# Fitting an antibody to the surface of PilZ

We begin with a patch of helices, strands and loops, where charged side chains lie beside nonpolar ones. This is the surface our antibody Fv covers on its target, the pilus assembly protein PilZ from Burkholderiales.

The target sequence: MSTPPAASTAPRPSVIQLAIKEKAALYAAYIPLFADGGMFIPTTRDYKLGDDVYVLLSLPEDLQRYPVAGKVAWVTPARAAANRTQGVGIRFPADDKSKALKTKIEQILGAHLGSERPTQTI

The starting heavy and light variable domains: VH: QVHLEESGGGLVKPGGSLRLSCVASGFIFDDYSMSWIRQAPGKGLEWLSYISYSKSSSSNADSMKGRFTISRDNARSSLYLQVHSLRVEDTAVYYCARELLTLFPGNDGFSHWGQGTLVTVSS VL: QSALTQPPSASGTPGQRVTISCSGSSSIFDDTGVHWYQQLPGTAPKLLIYSDNRRPSGVPDRFSGSRSGTSASLAISGLRSEDEADYYCAAEADGSNSWVFGTGTKVTVL

Co-folded model of the target and the binder:
């Protein structure tokens, strides 16, 4: 007998709103090193590696909202170096929506994908 | 070093026109949105106009509509403000400004400002 | 067109704490962070505090910001003669790429 519905009544994770208005900010947040892409998410919440993170993402000059679900693969703590923002980096999942999002982000960034300028995760 | 340098101010008669320029260096200009802000002598700061990094959108303060046009030339790393039908109350120092790059949602402050260019509107 | 109100002046003696308020509508304060600018005489404004309480690199920790409801505050602890300047709060209106500056506060060091 299946049982406890306790898991089905657990609180749902909150969704982080992330509106990236500038191409330079998108460059700093995007994580091209992950095979399916990734994103740095500024947050003060205490996440651990492997945690699920849900984001409603807005891209520069794009009215569409992109729901993103990923797993934490990078953590920047609250008292990190002065030029680092507290938050987490997530891996995009290997699904069709996330692949389309990765393609969209990379189209916006263009030649910046090859830049060695610092980001929030490198 | 990020640097913004305004020019094109000067003395102009009421009803006249000017084109203000802002040349940027020390950063990749076409990655950032830009604004113009002014300050009349002895007065506070007044935001005037914004243009997105790709030029696809812009906005103006309500008091400026119809007289001020923001534009940019990304190949020249230059921001412009075309001002028409100038009035004595448009006498001010005009600043260009770039936002602070952060990842927090919402707006960031104007972290880098030029030195300003003075426009004096007088007979 | 300014929707952010500040006291026109504030003063203190060296070493004191001075606080500057910034009041606005709930629609502005619900949607955006509040920023603070210092303008020394004859110079361009300088970003002092952004997103309510964050300091850019190079700003001393004796400057601090806070926000509660529709009111924001800048505090200057350990007041120094070099802090004599005009101070402006600012916010983006409704996330619409429109900005509003406060009315400004002249701080005098006695």
């Amino acid at each position: 007998m299946s049982t406890p519905p306790a898991a089905s009544t657990a609180p749902r994770p909150s969704v982080i709103q992330l509106a990236i208005k500038e191409k330079a900010a998108l460059y700093a947040a995007y994580i091209p090193l992950f095979a399916d892409g990734g994103m740095f998410i500024p947050t003060t919440r205490d996440y651990k590696l492997g945690d699920d993170v849900y984001v409603l993402l807005s891209l520069p000059e794009d009215l569409q909202r992109y729901p993103v679900a990923g797993k934490v693969a990078w953590v920047t703590p609250a008292r990190a170096a002065a030029n680092r923002t507290q938050g987490v980096g997530i891996r995009f999942p290997a699904d069709d929506k996330s692949k389309a999002l990765k393609t969209k982000i990379e189209q916006i960034l263009g030649a910046h994908l090859g830049s060695e300028r610092p980001t929030q995760t490198i | 070093q990020v640097h913004l340098e305004e020019s094109g101010g000067g003395l102009v008669k009421p009803g006249g026109s000017l084109r203000l320029s802002c040349v940027a260096s020390g950063f990749i200009f076409d990655d950032y949105s830009m604004s113009w802000i002014r300050q009349a002598p002895g007065k506070g700061l007044e935001w005037l106009s914004y243009i997105s990094y790709s030029k696809s959108s812009s906005s103006n303060a309500d008091s400026m509509k119809g007289r001020f046009t923001i534009s940019r030339d990304n190949a020249r790393s230059s921001l412009y403000l075309q001002v028409h039908s100038l009035r004595v109350e448009d006498t001010a120092v005009y600043y260009c400004a770039r936002e602070l790059l952060t990842l927090f949602p919402g707006n960031d402050g104007f972290s880098h400002w030029g030195q300003g260019t003075l426009v004096t509107v007088s007979s | 067109q300014s929707a952010l109100t500040q006291p026109p002046s504030a003063s203190g003696t060296p070493g004191q704490r001075v606080t500057i308020s910034c009041s606005g509508s709930s629609s502005i304060f619900d949607d955006t962070g509040v920023h603070w600018y210092q303008q020394l005489p004859g110079t361009a404004p300088k970003l002092l505090i952004y997103s309510d309480n964050r300091r850019p690199s190079g700003v001393p920790d004796r400057f601090s910001g806070s926000r509660s409801g529709t009111s924001a505050s800048l505090a200057i602890s350990g007041l120094r003669s070099e802090d004599e300047a005009d101070y402006y709060c600012a916010a983006e209106a409704d996330g619409s790429n429109s900005w509003v500056f406060g009315t400004g506060t002249k701080v005098t060091v006695l």

Numbering runs sequentially along each chain. Antibody residues are labelled heavy or light, and all others belong to PilZ. Every structure and binding effect here is a computed prediction; none is measured. Each step mutates the parent sequence, the best design so far.

## Step 1

Heavy D30Y/S57K comes out behind in the prediction, so we keep the starting design. In the parent, heavy D30 in CDR-H1 only grazes K23, and heavy S57 in CDR-H2 has no consistent partner. The variant cannot be placed reliably, leaving the cause open.

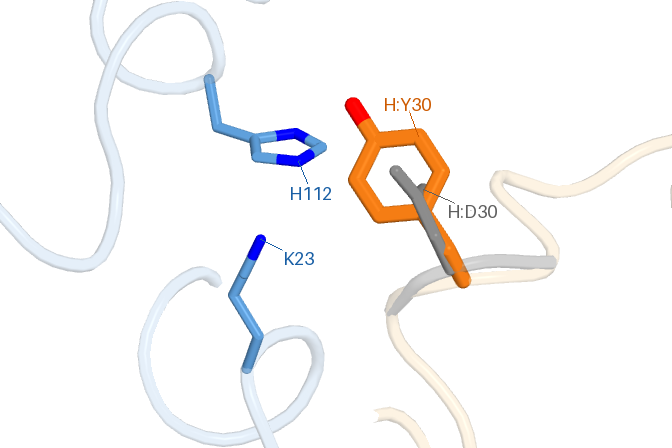
Heavy D30Y near K23 and H112, with the old side chain gray, the new one orange and target residues blue. Here and below, any dashes link polar atoms that lie close in one sampled model; some don't hold up in repeat predictions, and the text doesn't count them.

## Step 2

Heavy D31M/S56K comes out ahead and becomes the parent sequence. Heavy 31 gives up a salt bridge with K23 and a hydrogen bond to H112, but keeps its backbone bond to A24 and extends its packing to Y27. Methionine's flexible, nonpolar chain may suit this helical surface.

Heavy 56 switches from hydrogen bonding with E61 to resting against it. Meanwhile, heavy Y53 and S57 gain hydrogen bonds to E61, and heavy D30 to H112. We cannot credit either mutation alone.

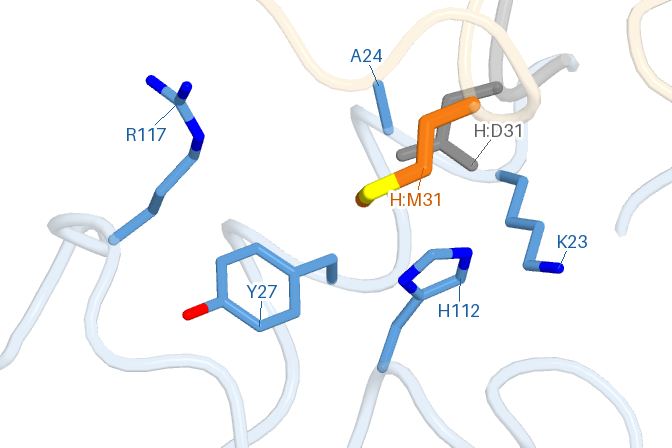
Heavy D31M beside K23, A24, Y27 and H112.

## Step 3

Heavy S54N with light G95E falls far behind in the prediction. In the parent, heavy S54 hydrogen bonds to E61, while light G95 in CDR-L3 brushes K21. No dependable complex emerges, so disruption around E61 is only a possibility.

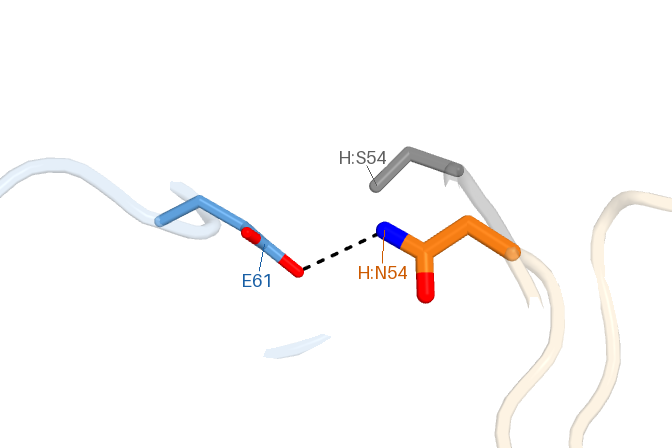
Heavy S54N next to E61.

## Step 4

With heavy G26S/Y32W/S57T/L101M, the design moves ahead, and all four mutations carry forward. Heavy T57 retains serine's hydrogen bond to E61 and adds one involving the backbone, perhaps steadying CDR-H2. Heavy W32 lies against A24 as tyrosine did. Heavy 26 loses a faint contact with R117, and heavy M101 meets A24 and A25 more loosely than leucine. The gain belongs to the combination.

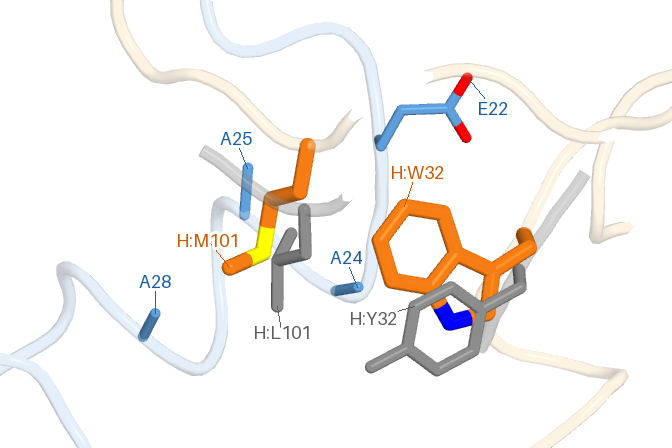
Heavy L101M and Y32W around E22, A24, A25 and A28.

## Step 5

Heavy E99R comes out ahead in the prediction and joins the parent sequence. The original glutamate in CDR-H3 sits close to E22, putting like charges together. Arginine forms a salt bridge with it instead. This mutation stands alone, so it earns the credit, most likely by turning repulsion into attraction.

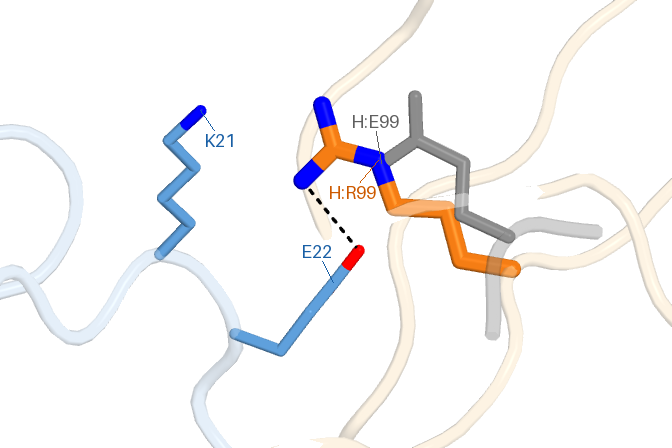
Heavy E99R beside K21 and E22.

## Step 6

Heavy L103A finishes about level, and the parent stays. Leucine reaches from CDR-H3 into a nonpolar patch of A25, A29, F40 and P42, whereas alanine merely skims L18. We might expect a penalty for losing that packing, and the contacts do not explain its absence.

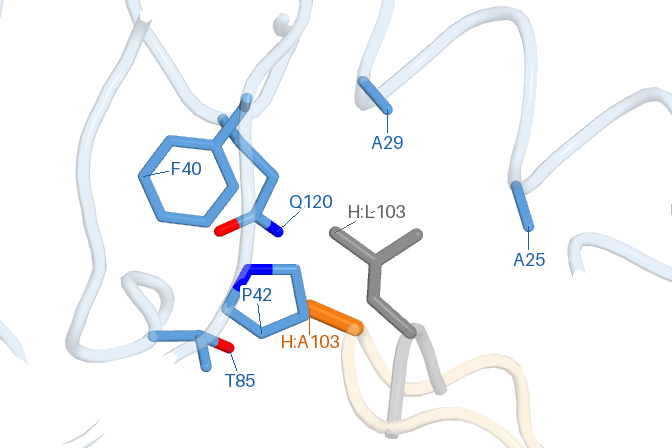
Heavy L103A with A25, A29, F40 and P42.

## Step 7

The prediction puts heavy D30S/Y53F/S54N/T57A far behind. Heavy 53, 54 and 57 lose their hydroxyl groups and their hydrogen bonds to E61, and even the unchanged heavy S52 loses its bond. Heavy F53 still meets K23 and P60 and now reaches I108, while heavy S30 drops the bond to H112. Stripping polar partners from the E61 carboxylate is a plausible cause.

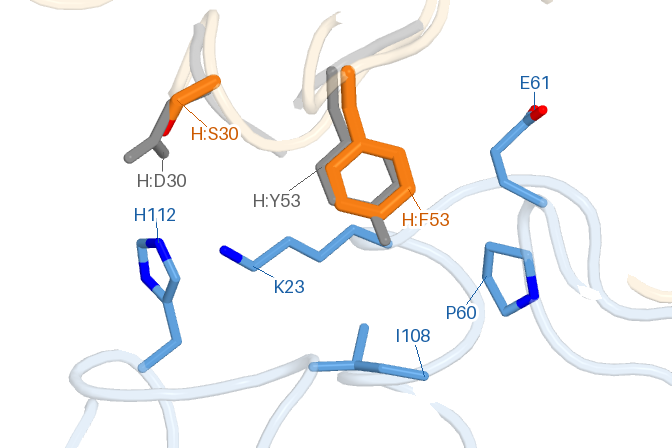
Heavy Y53F and D30S among K23, P60, E61, I108 and H112.

## Step 8

Heavy R99L/L103I lands far behind the parent sequence. Heavy I103 preserves the nonpolar contacts and adds I20. Heavy L99, however, cannot form the salt bridge, and E22 now lies near another negative residue, heavy D108. Charge is the likelier explanation, although the mutations are not tested separately.

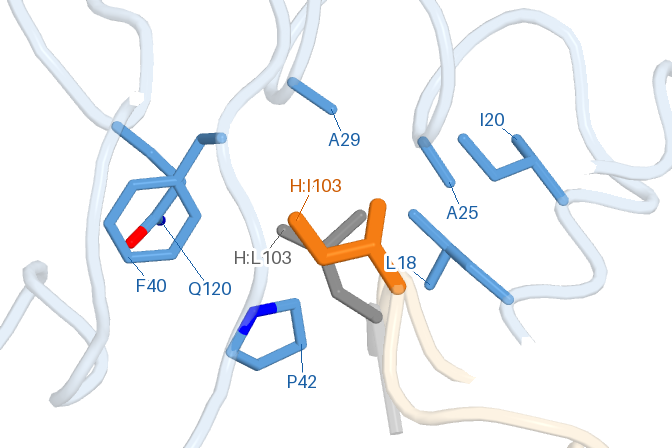
Heavy L103I with I20, A25, A29, F40 and P42.

## Step 9

Heavy Y53L/T57S/F104L/D108G trails by a wide margin in the prediction. Heavy L53 keeps only K23, and heavy S57 scarcely reaches E61, though heavy S54 gains a backbone bond there. Heavy L104 leaves P42 and T85, and heavy G108 loses a glancing contact with K21.

The heavy R99 salt bridge and heavy M101 packing against A24 also disappear, suggesting that these smaller side chains disturb their neighbours.

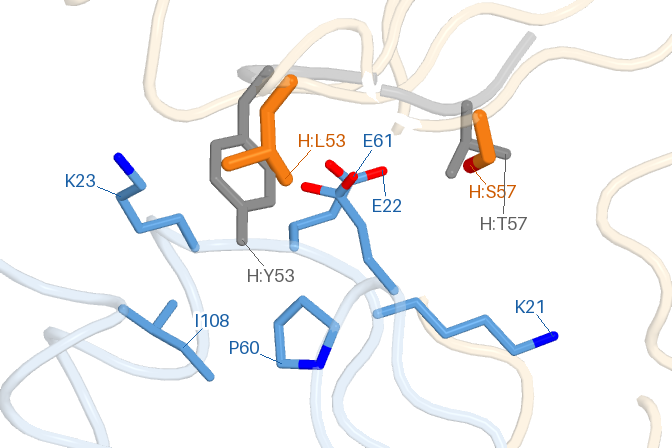
Heavy Y53L and T57S near K23, P60 and E61.

## Step 10

Heavy W32F/M101L comes out ahead, giving us a new parent sequence with leucine restored at heavy 101. Both before and after, heavy 32 rests on A24, and heavy 101 on A24 and A25. A smaller ring and a branched chain may fit these alanines better together, but the unchanged partners cannot confirm that.

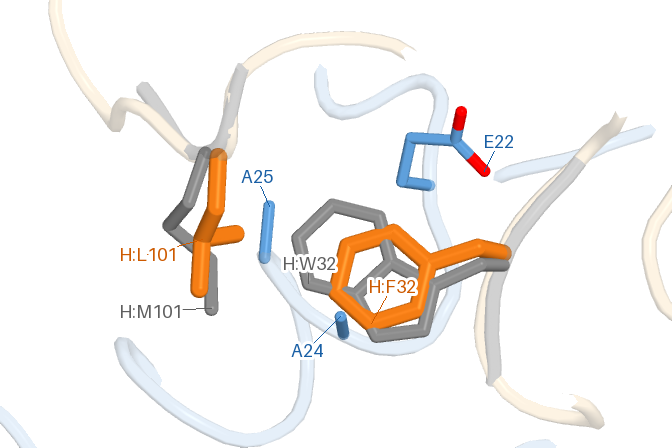
Heavy M101L and W32F beside E22, A24 and A25.

## Step 11

For heavy S33K/Y53Q/L103I/F104Y, the predicted result is far behind. In the parent, heavy S33 hydrogen bonds to E22 and heavy Y53 to E61, while heavy L103 covers the nonpolar patch and heavy F104 meets T85. With the variant's placement uncertain, we cannot say which change matters.

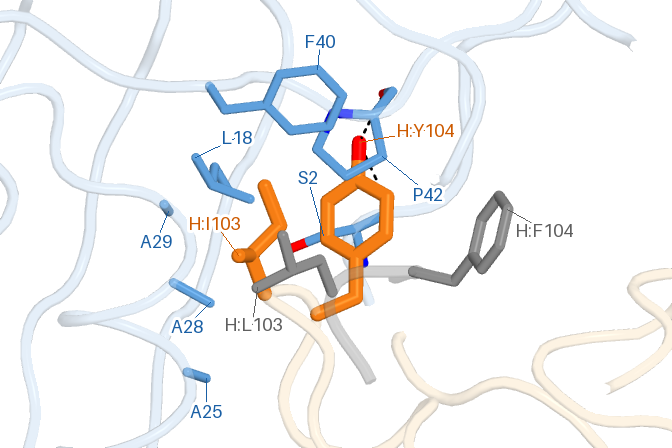
Heavy L103I and F104Y near A25, A29, F40 and P42.

## Step 12

Heavy S33G/L101Y comes out far behind. Glycine keeps the backbone hydrogen bond to E22 but lacks serine's side-chain bond, and the bulkier heavy Y101 holds A24 but loses A25. Heavy Y50 picks up a bond to E22, yet heavy M31 loses its backbone bond to K23 and heavy S52 its packing against E61. The close fit along the helix seems to suffer.

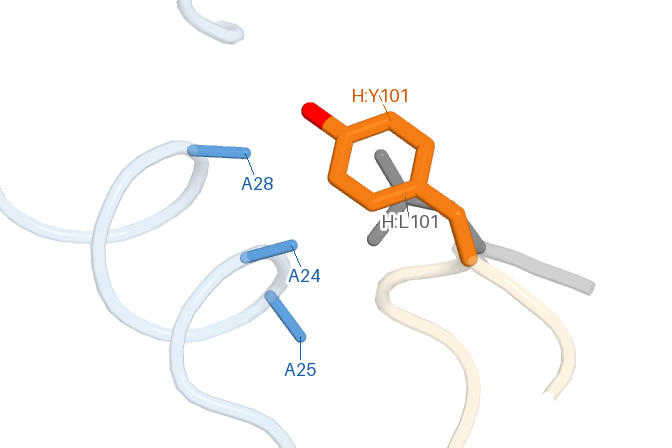
Heavy L101Y beside A24, A25 and A28.

## Step 13

Heavy I28T/K55G roughly ties in the prediction and is not kept. At heavy 28, threonine's hydroxyl replaces packing against R117 with a hydrogen bond. Heavy 55, previously without a partner, now grazes E61. Heavy S54 gains a backbone bond to E61 and heavy K56 leans against it, while heavy T57 loses its bonds there. These exchanges may cancel.

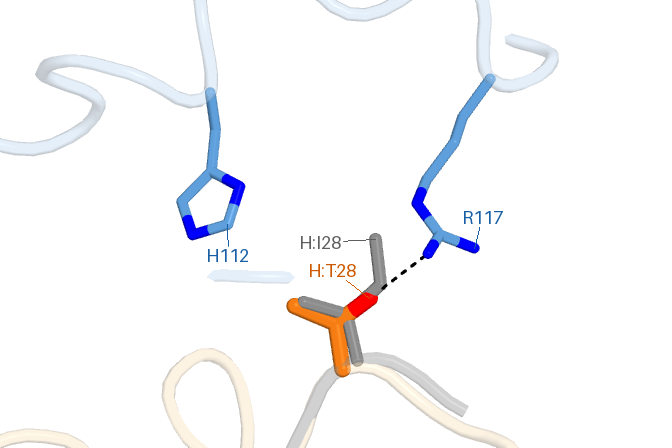
Heavy I28T with H112 and R117.

## Step 14

Heavy I28T/P105K comes out neither clearly ahead nor behind, so the parent remains. Heavy T28 again hydrogen bonds to R117, and here also touches H112. Neither proline nor lysine at heavy 105 engages PilZ consistently. Both positions appear to allow some variation.

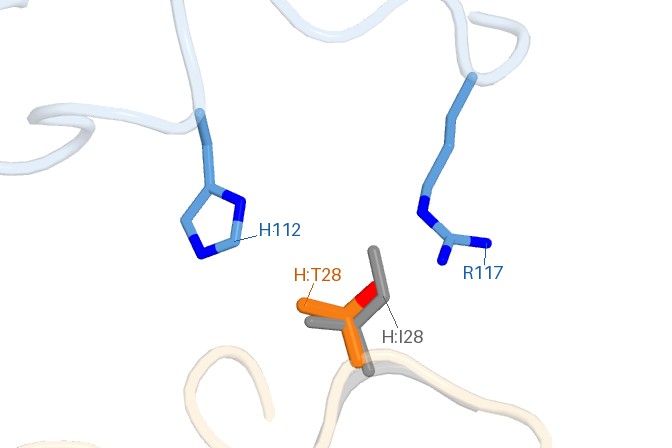
Heavy I28T alongside H112 and R117.

## Step 15

Heavy M31I/Y53K/S54A with light E92Q ends up far behind in the prediction. The parent uses heavy M31 against the helix, heavy Y53 and S54 to bond with E61, and light E92 for a salt bridge with K21. No trustworthy arrangement is found for the variant, so its contacts offer no explanation.

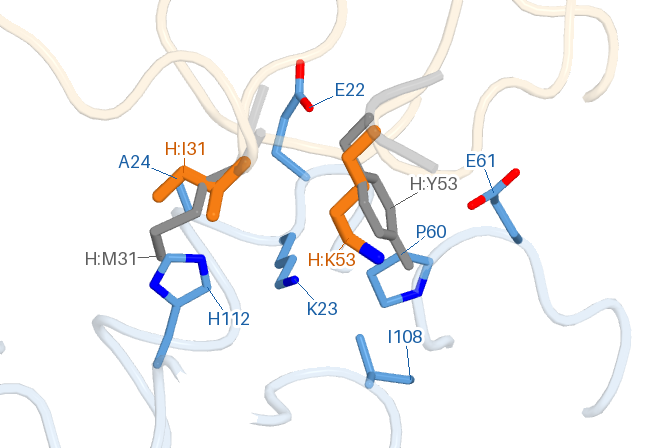
Heavy Y53K and M31I, overlaid on the parent's pose, near K23, A24, P60, E61 and H112.

## Step 16

Heavy D30I/S52K drops far behind the parent sequence. The mutations replace heavy D30, which hydrogen bonds to H112, and heavy S52, which bonds to E61. Lysine beside a glutamate sounds attractive, but it may be too long for this spot. That remains a guess, since the modelled complex is unreliable.

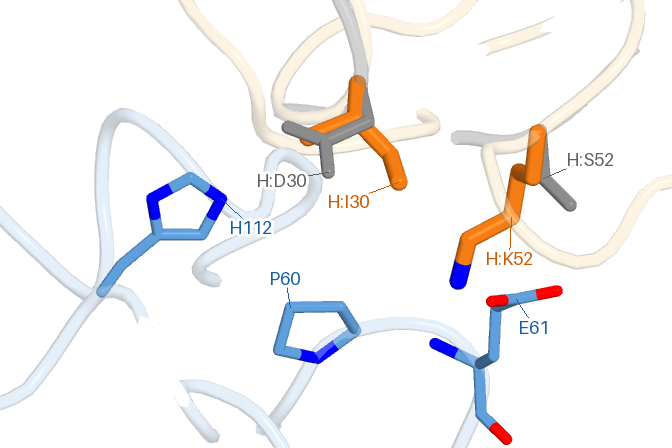
Heavy S52K and D30I, overlaid on the parent's pose, with P60, E61 and H112.

## Step 17

The prediction places heavy F32N/N107W far behind. Small, polar heavy N32 hardly reaches A24, where the ring had rested, and heavy W107 loses asparagine's hydrogen bond to K21. Heavy K56 gains packing against E61, but heavy S52 loses it, and the bonds from heavy M31 to K23 and heavy Y53 to E61 vanish. The disturbance appears to spread across loops.

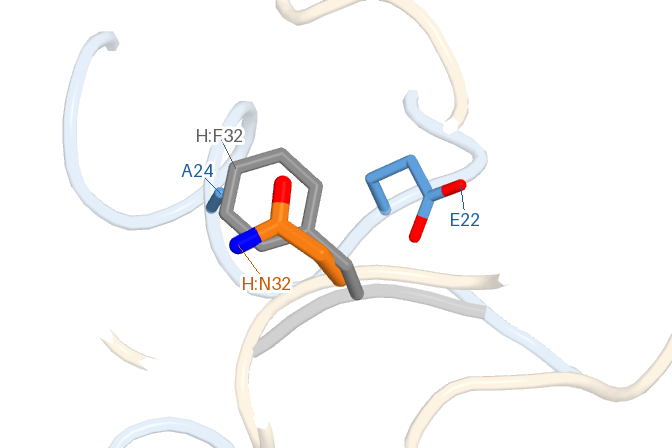
Heavy F32N beside E22 and A24.

## What PilZ asks of a binder

The best design comes from step 10 and carries heavy G26S/D31M/Y32F/S56K/S57T/E99R. It comes out far ahead of the start in the prediction, with moderate confidence in its interface.

Its sequence: VH: QVHLEESGGGLVKPGGSLRLSCVASSFIFDMFSMSWIRQAPGKGLEWLSYISYSKKTSSNADSMKGRFTISRDNARSSLYLQVHSLRVEDTAVYYCARRLLTLFPGNDGFSHWGQGTLVTVSS VL: QSALTQPPSASGTPGQRVTISCSGSSSIFDDTGVHWYQQLPGTAPKLLIYSDNRRPSGVPDRFSGSRSGTSASLAISGLRSEDEADYYCAAEADGSNSWVFGTGTKVTVL

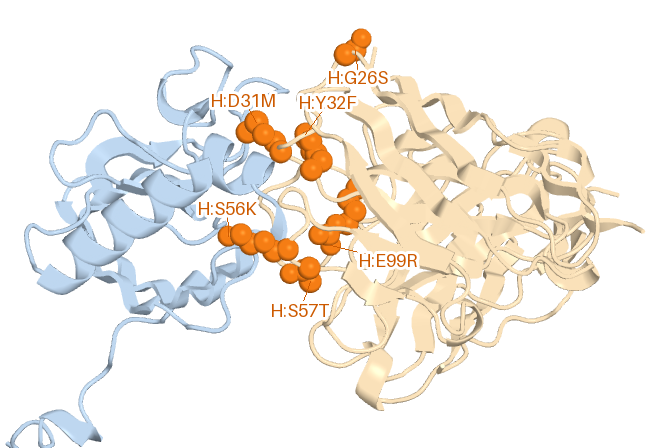
The whole final complex, with PilZ pale blue, the antibody pale orange and side chains changed from the start as orange spheres.

The predictions favor complementary charge, most clearly arginine at heavy 99 facing E22. Nearby, the best design keeps heavy S33 bonded to E22, and light E92 and heavy N107 paired with K21. Along the helix around A24, the favored side chains are nonpolar: methionine at heavy 31, an aromatic ring at heavy 32 and leucine at heavy 101. Around E61, they are the hydroxyl-bearing heavy S52, Y53, S54 and T57. Most of these preferences rest on grouped mutations.

Heavy 28 and 103 look more forgiving, despite their contacts. The predictions argue against acidic residues near E22, against lengthening the small CDR-H2 residues at heavy 52 and 54, and against stripping away the hydroxyls that surround E61.